An arginine in a loop of the target, a YhcH/YjgK/YiaL family protein from Succinivibrionaceae, forms a salt bridge with the long CDR-H3 of our starting antibody Fv. Around it lies a mix of charged loops and strands bearing hydrophobic side chains. Every structure and outcome here comes from a model's prediction, and none from an experiment.

The target: MFASNIALAKKYDYLAEKFTKAYDWLANNDVTKMEDGRYDICDGVFALVQRYTTMPFEKARFEAHNDYFDIQYIAEGEESFGVALRSDCEVEEEKLENDCIFFKAPKFYTPVNLKKGDFVVVPPEEVHQPRAAYQGKEMPVVKVVVKVAVK

The starting design: VH: QVQLQQSGAEVKKPGESLKISCKGSGYNPTHVYIGWVRQMPGKGLEWMGIIDTEDSDTRYSPSFQGQVTISADKSISTAYMQWSSLKASDTAMYYCARAINDYYSGYGPFDYSYFAIWGQGTMVTVSS VL: DIQMTQSPSTLSASVGDRVTITCRASQSIEYLVAWYQQKPGKAPKLLIYQVNTLQSGVPSRFSGSESGTEFTLTISSLQPDDFATYYCQQYYSPNTTFGQGTKLEIK

A model of the two together, with the target as the first chain:
């Protein structure tokens, strides 16, 4: 969680070992030399290595997941990453077979600017907008999305 | 780096069975997705289906559901396409291709796939 | 199914020309478009994905763009190696579809 309420601080502490394995994997692998795809880390934890060009804000969708945390890590390039409370957002489309819910762009959101080495952790209670161009500058990005199962 | 080697050309008669193969090398990801694409003589490209070679989870194009069987053997990094009874209309070039899933942070195994690396193709000729 | 309508079906051009090939989608497909090159007797080769991202090893004279449901592949200065058939693909839906192809011929 990037920003949260103190009442939620320990809600997911039982996931500590899964997060440790996720962070170790990110630290021990140079993903700029790895192919795009899914890499299993341990039970309920896997990495998605992705390459894309960032897009204008209005084309980057807001999304959330029910069954997984996202750890979104930038290995190369820059992007703007929007965050909002899920309870404040209106559902636009559900793709539950993919564990993905899309939301209409909220009036209130927090942009997080990410560069090489930066990451954000997004729980099920937060909506996020990945892949947006930082300062309107569309550029190539190498990203890892590590999925950590809530259970 | 990743290469896909397909089995050789086949000449068959209607009603015969056939299994063609697509062997990969140099795989890095745990999950490798292989798509199959048909190209009839002088025609364009048609997607047939896709498989996750790690767990054999499979999706078919509605146009090909029930007409072919897609399978994999992860121990030898090989995907297969199989017909139980060939028809003359099955005469085509068949490509396998390494698929990349490109749906944001979604992890849907087969959705939103483009084909990054292609096998050389297997020509299948079915004539009586 | 989402239809991808390519135009033109055949295009004649000379080395050095700027060439454009278009695909029109039957509905919104966001940025989920790829372009392929296929030479006679060869497998297709990925050129561009996500509308405008070049695949590794693809020359920078290839570019992609979009306007609404119209998607364009551009070759800024045609080379002898570029005479081939080109296909677009939408991968927005689980039932991915290709355009019917554009044959680029030497004038």
């Amino acid at each position: 969680m990037f920003a949260s309420n103190i009442a939620l601080a320990k809600k997911y502490d039982y996931l500590a070992e899964k997060f440790t394995k996720a962070y170790d994997w990110l630290a021990n692998n140079d993903v700029t030399k790895m192919e795009d795809g899914r890499y299993d880390i341990c039970d309920g934890v896997f990495a998605l290595v992705q390459r894309y060009t960032t897009m204008p804000f209005e084309k980057a969708r807001f999304e959330a997941h029910n069954d997984y945390f996202d750890i979104q890590y930038i290995a190369e390039g820059e992007e703007s990453f929007g965050v909002a409370l899920r309870s404040d957002c209106e559902v636009e489309e559900e793709k539950l077979e993919n564990d993905c819910i899309f939301f209409k762009a909220p009036k209130f959101y927090t942009p997080v600017n990410l560069k090489k080495g930066d990451f954000v952790v997004v729980p099920p209670e937060e909506v996020h907008q990945p892949r947006a161009a930082y300062q309107g500058k569309e550029m190539p990005v190498v990203k890892v999305v590590v999925k950590v199962a809530v259970k | 780096q990743v290469q896909l080697q397909q089995s050789g050309a086949e000449v068959k008669k209607p009603g015969e069975s056939l299994k063609i193969s697509c062997k990969g090398s140099g795989y890095n990801p745990t999950h490798v997705y292989i798509g199959w694409v048909r190209q009839m003589p002088g025609k364009g490209l048609e997607w047939m289906g896709i498989i996750d070679t790690e767990d054999s989870d499979t999706r078919y194009s509605p146009s090909f559901q029930g007409q072919v069987t897609i399978s994999a053997d992860k121990s030898i990094s090989t995907a297969y396409m199989q017909w139980s009874s060939l028809k003359a209309s099955d005469t085509a070039m068949y490509y396998c291709a390494r698929a990349i899933n490109d749906y944001y942070s979604g992890y849907g195994p087969f959705d939103y796939s483009y084909f990054a690396i292609w096998g050389q193709g297997t020509m299948v000729t079915v004539s009586s | 199914d989402i239809q991808m309508t390519q135009s033109p079906s055949t295009l004649s051009a000379s080395v050095g020309d700027r060439v454009t090939i278009t695909c029109r989608a039957s509905q919104s497909i966001e940025y989920l478009v790829a372009w392929y090159q296929q030479k006679p007797g060869k497998a297709p080769k990925l050129l561009i994905y996500q509308v405008n991202t070049l695949q590794s090893g693809v020359p920078s004279r290839f570019s992609g763009s979009e306007s609404g449901t119209e998607f364009t592949l551009t070759i800024s200065s045609l080379q002898p190696d570029d005479f081939a058939t080109y296909y677009c693909q939408q991968y927005y839906s689980p039932n991915t579809t290709f355009g019917q192809g554009t044959k680029l011929e030497i004038k």

HC and LC mark the antibody's heavy and light chains, numbered sequentially, and residues without a prefix belong to the target. Each variant is made from the baseline, the best design so far, and compared with it.

## Along CDR-H3

True or false: HC R98K + D102N + Y107L + Y112F would boost affinity for the target. False; predicted affinity stays level.

HC Lys98 keeps the salt bridge to Glu35 but drops the hydrogen bond to Asp36's backbone. HC Asn102 trades the salt bridge with our arginine, Arg131, for hydrogen bonds to it and to Arg51's backbone. HC Leu107 still meets Phe46 and Tyr68 and adds Asn98, Asp99 and Lys147, while HC Phe112 lacks the hydroxyl that bonded to Lys95. Gains and losses may cancel.

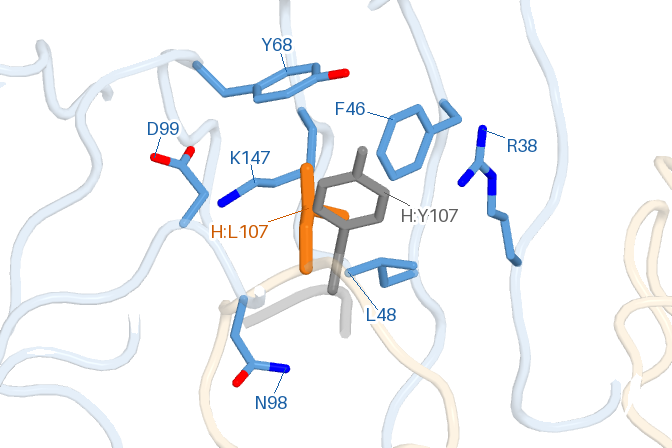
HC Y107L near Phe46, Tyr68 and Asn98, with the old side chain gray, the new one orange and the target's residues blue. Throughout, dashed lines are the polar contacts of just the one model drawn; the text follows the consensus of the predictions, so the two can differ.

## Two salt bridges

Pick the word for HC R98Y + D102N: stronger or weaker? Neither; predicted binding is about equal.

HC Tyr98 gives up the Glu35 salt bridge but keeps the bond to Asp36's backbone, and HC Asn102 again hydrogen-bonds to Arg131 and Arg51. Neutral polar contacts can apparently stand in for these charge pairs. The baseline stays.

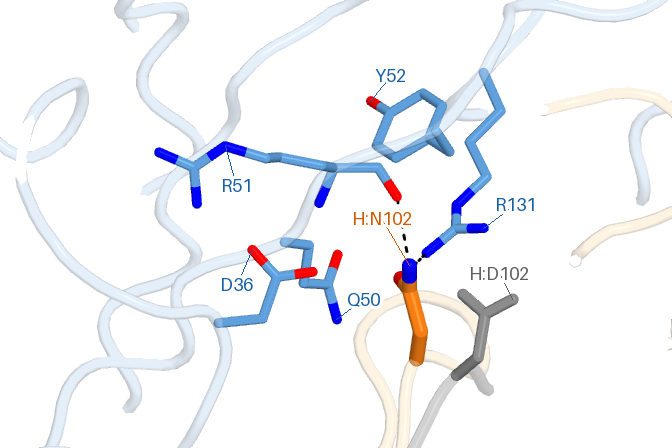
HC D102N beside Gln50, Arg51 and Arg131.

## The tip of CDR-H3

Does HC Y104T + G106D show enhanced affinity over the baseline? No, the prediction is diminished affinity.

HC Tyr104 lies against Arg61, Glu63, Phe102, Pro130 and Arg131; the short threonine reaches only Arg131. HC Asp106, like the glycine, hardly engages the target, and HC Ser105 loses hydrogen bonds to Gln72 and His128. Losing the ring is a plausible cost.

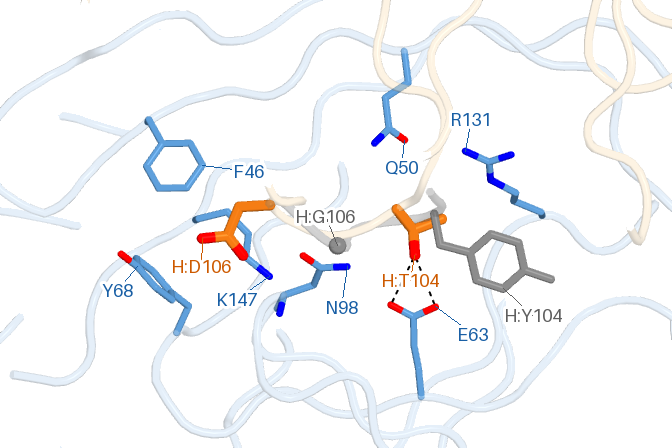
HC Y104T + G106D amid Gln50, Glu63, Asn98 and Arg131.

## A proline and a threonine

Does HC P109G + LC T53S do anything to binding? Yes, it is predicted to strengthen it, and this becomes the baseline.

In CDR-L2, LC Ser53 keeps the hydrogen bond to the target's Thr53 and adds one to that residue's backbone. HC position 109 makes no lasting contact before or after, but glycine may free CDR-H3 to settle differently: HC Tyr107 leaves Phe46 for Asn98. Either mutation could be responsible.

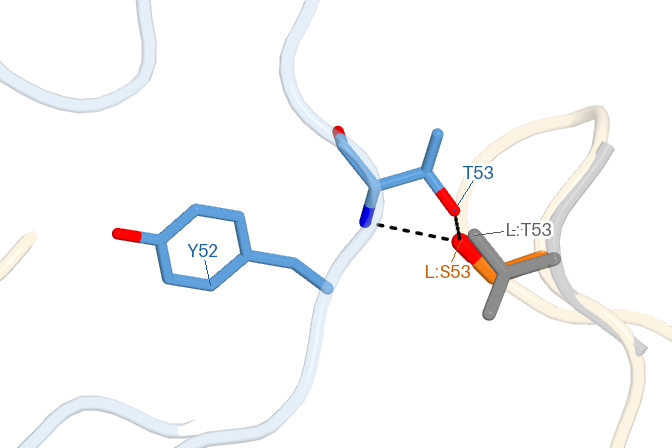
LC T53S beside the target's Tyr52 and Thr53.

## Aspartates and phenylalanines

True or false: HC T30D + F110D + S113F + LC Q50F would raise affinity. True; computed affinity goes up, and all four are carried forward.

LC Gln50 rested on Tyr52, whereas LC Phe50 meets Met55 and Arg131, whose sulfur and flat guanidinium both suit an aromatic ring. HC Asp110 reaches Glu97 and bonds to Asn98 through its backbone, where phenylalanine had no stable contact. In CDR-H1, HC Asp30 keeps threonine's bonds to the backbones of Arg38 and Asp40. HC position 113 stays clear of the target. Both aspartates sit near like charges, so the gain need not come from every mutation.

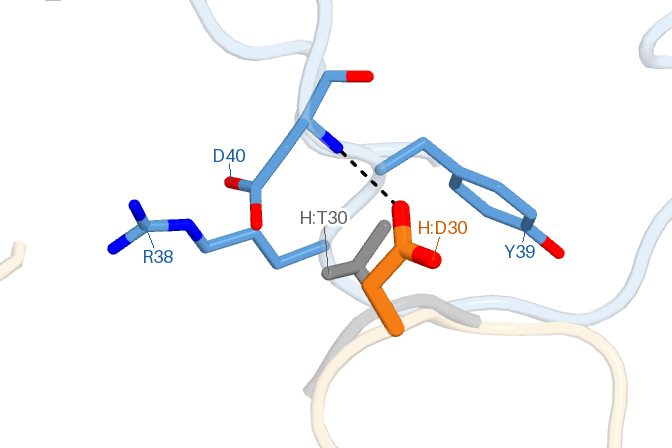
HC T30D next to Arg38, Tyr39 and Asp40.

## HC positions 104 and 109

Stronger or weaker with HC Y104K + G109F? Weaker, by prediction.

In this baseline, HC Tyr104 leans on Arg131, and HC Gly109 bonds through its backbone to Glu97 and Asn98. Lysine leaves Arg131, perhaps repelled by its charge. Phenylalanine loses both backbone bonds, suggesting that this stretch has little room for a side chain.

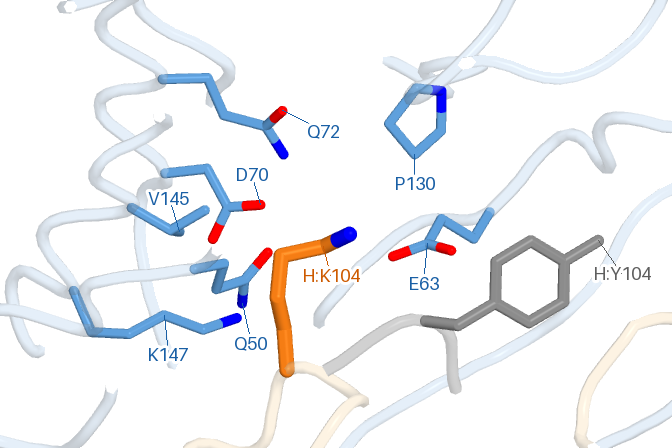
HC Y104K near Gln50, Glu63 and Lys147, with the old binder laid onto the new pose.

## Heavy-chain loops and the light-chain framework

Is affinity enhanced by HC P29K + I100V + D110N + LC Y49L? No, it is predicted to fall sharply.

HC Pro29 covers Glu35, Gly37 and Tyr39; lysine retains only Tyr39, and HC Asp30 loses its backbone bond to Arg38. Framework LC Tyr49 lies along Arg51 and bonds to its backbone, while leucine does neither. HC Val100 gains contact with Asp36, and HC Asn110 replaces a like-charge pairing with a hydrogen bond to Glu97, but the losses seem to outweigh these.

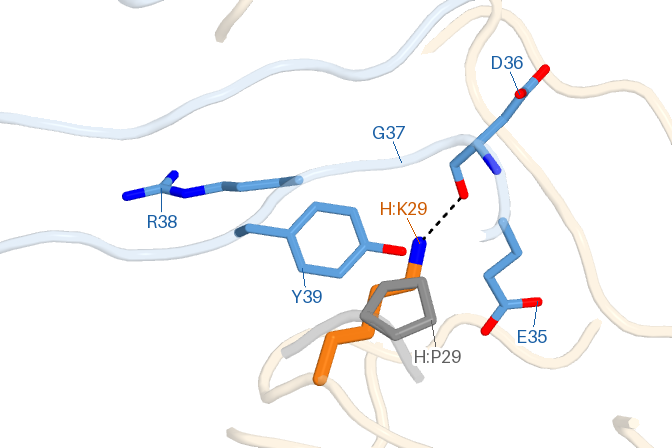
HC P29K beside Glu35, Gly37 and Tyr39.

## Two rings in CDR-H3

Does HC Y104F + D111W change binding at all? Yes, modelled binding strengthens, giving a new baseline.

Without the hydroxyl, HC Phe104 keeps Arg131 and adds Met55, the same pair that LC Phe50 touches. A nonpolar ring may fit this shared patch better. HC position 111 has no persistent contact as either residue, so the contacts cannot tell us what tryptophan contributes.

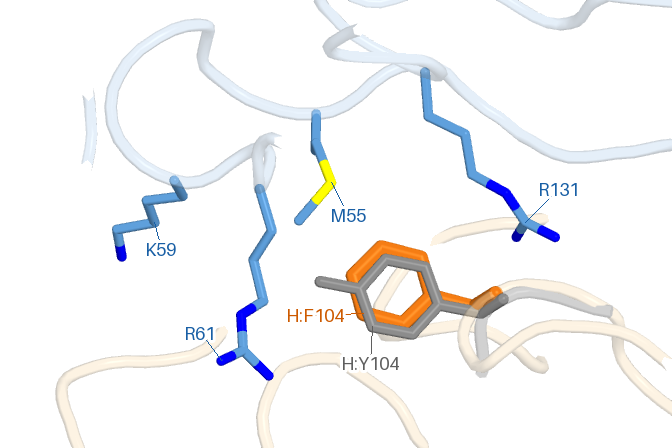
HC Y104F with Met55, Lys59, Arg61 and Arg131.

## A glycine and a serine

True or false: HC G26R + S105V would improve affinity. False; expected affinity holds level, and the baseline stands.

HC Gly26 only grazes Glu35, and arginine finds no partner. HC Val105 gives up serine's hydrogen bond to Lys95 but stays against it, adds Phe102 and keeps the backbone bond to Asn98. This looks like an even trade of polar for nonpolar contact.

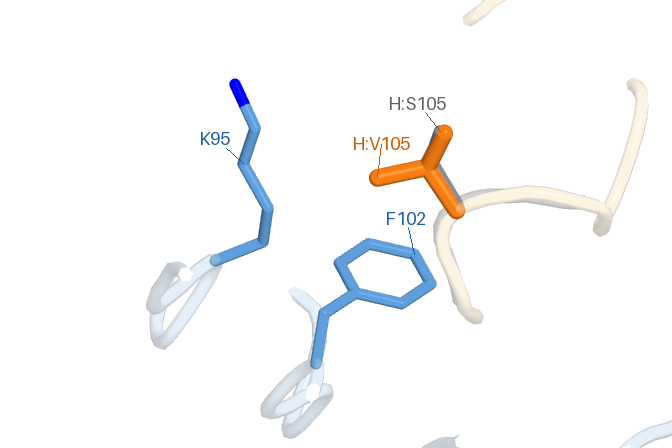
HC S105V near Lys95 and Phe102.

## Two small residues

Which word fits HC G106A + LC S53N: stronger or weaker? Much weaker, the model predicts.

HC Ala106 touches Asn98 but loses glycine's backbone bond to it. LC Asn53 actually adds contact with Thr53. Elsewhere, HC Asp102 loses its Arg131 salt bridge and HC Phe104 leaves Met55, so slight extra bulk at either site may displace the loop.

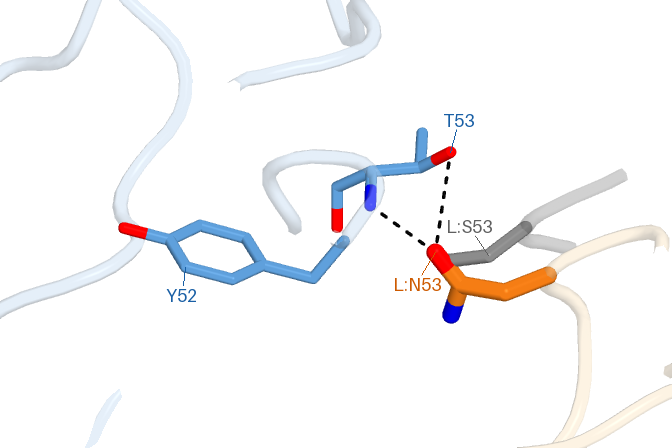
LC S53N beside the target's Tyr52 and Thr53.

## HC position 110 and LC position 50

Does HC D110F + LC F50Q enhance affinity? No, computed affinity is diminished.

Both mutations restore starting residues. HC Phe110 keeps aspartate's contacts with Glu97 and Asn98, but LC Gln50 lets go of Met55 and only brushes Arg131, and HC Phe104 loses both too. That suggests the two rings support each other.

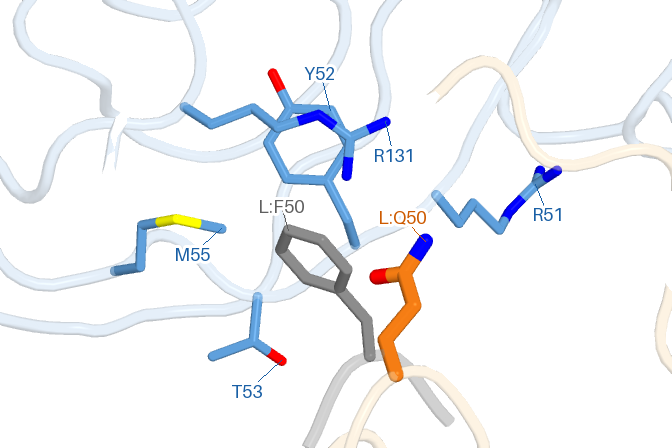
LC F50Q among Tyr52, Met55 and Arg131.

## CDR-H3 and CDR-L3

Does HC G108V + LC Y92M affect binding? Yes, predicted binding weakens greatly.

HC Gly108 skims Glu97 and Asn98, while valine packs against Phe46 and Leu48. Yet HC Phe104 loses Met55, and HC Ser105 loses its packing on Lys95 and its bond to Asn98. LC position 92 is marginal as either residue. The new hydrophobic contact probably comes at the expense of the loop's shape.

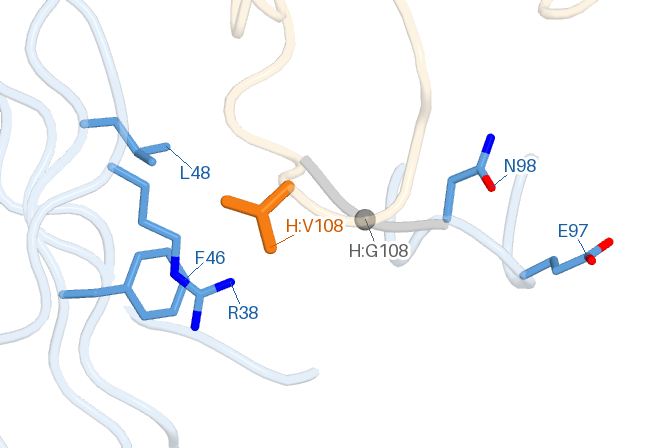
HC G108V near Phe46, Leu48, Glu97 and Asn98.

## CDR-H3 and CDR-L2

True or false: HC G109H + D110S + Y112M + LC S53K would boost affinity. False; modelled affinity drops steeply.

HC His109 and HC Ser110 lose their predecessors' backbone bonds in the Glu97–Asn98 loop, and LC Lys53 loses Tyr52 and the bond to Thr53. HC Met112 settles against Lys95, which tyrosine scarcely reached. The antibody shifts on the target, plausibly because two anchoring points go at once.

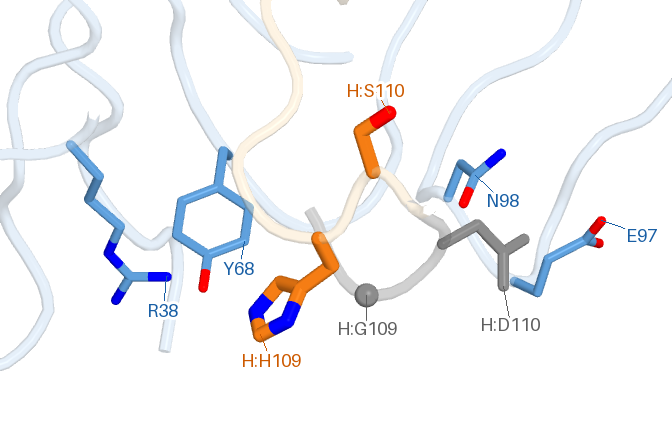
HC G109H + D110S near Arg38, Glu97 and Asn98, with the old binder laid onto the new pose.

## Hydroxyls and an amide

Stronger or weaker for HC F104Y + D110T + LC F50Q + S53T? The prediction is weaker.

HC Thr110, LC Gln50 and LC Thr53 gain hydrogen bonds to Glu97, Arg131 and Thr53, respectively. However, neither HC Tyr104 nor LC Gln50 packs against Met55 or Arg131 as the phenylalanines do, and the HC Asp102 salt bridge goes. The added bonds seem a poor substitute.

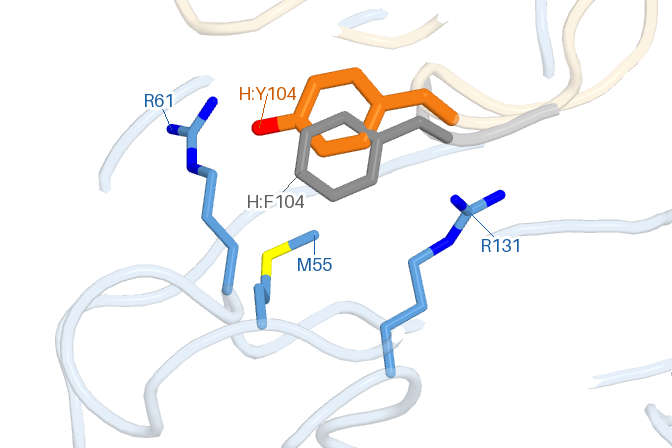
HC F104Y with Met55, Arg61 and Arg131.

## Two flexible side chains

Does HC F104M + LC Y49R show enhanced affinity? No, it is expected to be diminished.

HC Met104 keeps both Met55 and Arg131, though a flexible chain may cover them less well than a ring. LC Arg49 keeps the bond to Arg51's backbone but loses tyrosine's packing and brings a like charge. LC Tyr31 also loses Pro56. Either mutation could explain the decline.

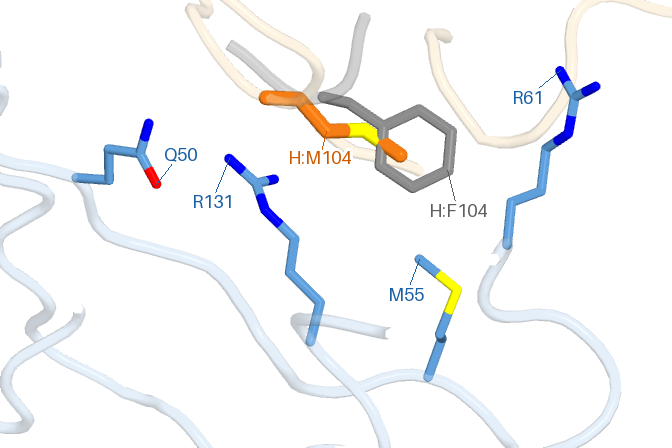
HC F104M with Gln50, Met55, Arg61 and Arg131.

## What the target asks of a binder

The best design carries HC T30D + Y104F + P109G + F110D + D111W + S113F and LC Q50F + T53S, and is predicted to bind far better than the start.

Its sequence: VH: QVQLQQSGAEVKKPGESLKISCKGSGYNPDHVYIGWVRQMPGKGLEWMGIIDTEDSDTRYSPSFQGQVTISADKSISTAYMQWSSLKASDTAMYYCARAINDYFSGYGGDWYFYFAIWGQGTMVTVSS VL: DIQMTQSPSTLSASVGDRVTITCRASQSIEYLVAWYQQKPGKAPKLLIYFVNSLQSGVPSRFSGSESGTEFTLTISSLQPDDFATYYCQQYYSPNTTFGQGTKLEIK

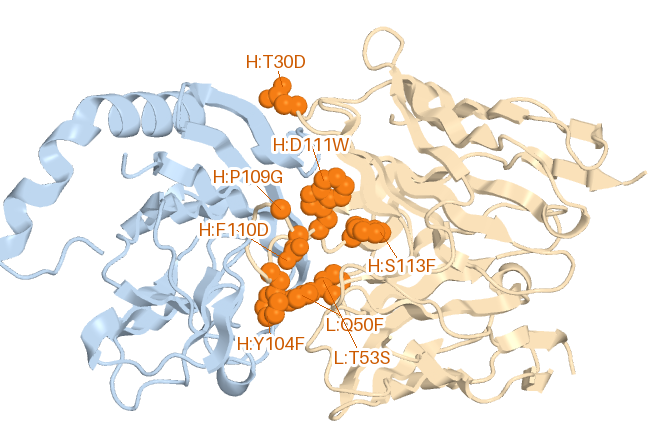
The final complex, with the target pale blue, the binder pale orange and side chains that differ from the start as orange spheres.

Every variant combines mutations, so lessons about single positions are inferences. The predictions favor phenylalanines at HC 104 and LC 50, together covering Met55 and Arg131, with an aspartate or asparagine at HC 102 as Arg131's polar partner. They favor glycines at HC 106, 108 and 109, letting the CDR-H3 backbone follow Glu97 and Asn98, and a small serine at LC 53 against Thr53.

The best design also keeps HC Pro29 over Gly37 and Tyr39, HC Tyr107 on Arg38, Phe46 and Leu48, and LC Tyr49 along Arg51, with LC Glu30 and LC Glu66 pairing with Arg61 and Lys59. HC positions 98 and 105 appear more tolerant.

The predictions disfavor side chains on those three glycines, polar replacements for the two rings, long residues at LC 53, and new contacts that pull HC Phe104 away from Met55.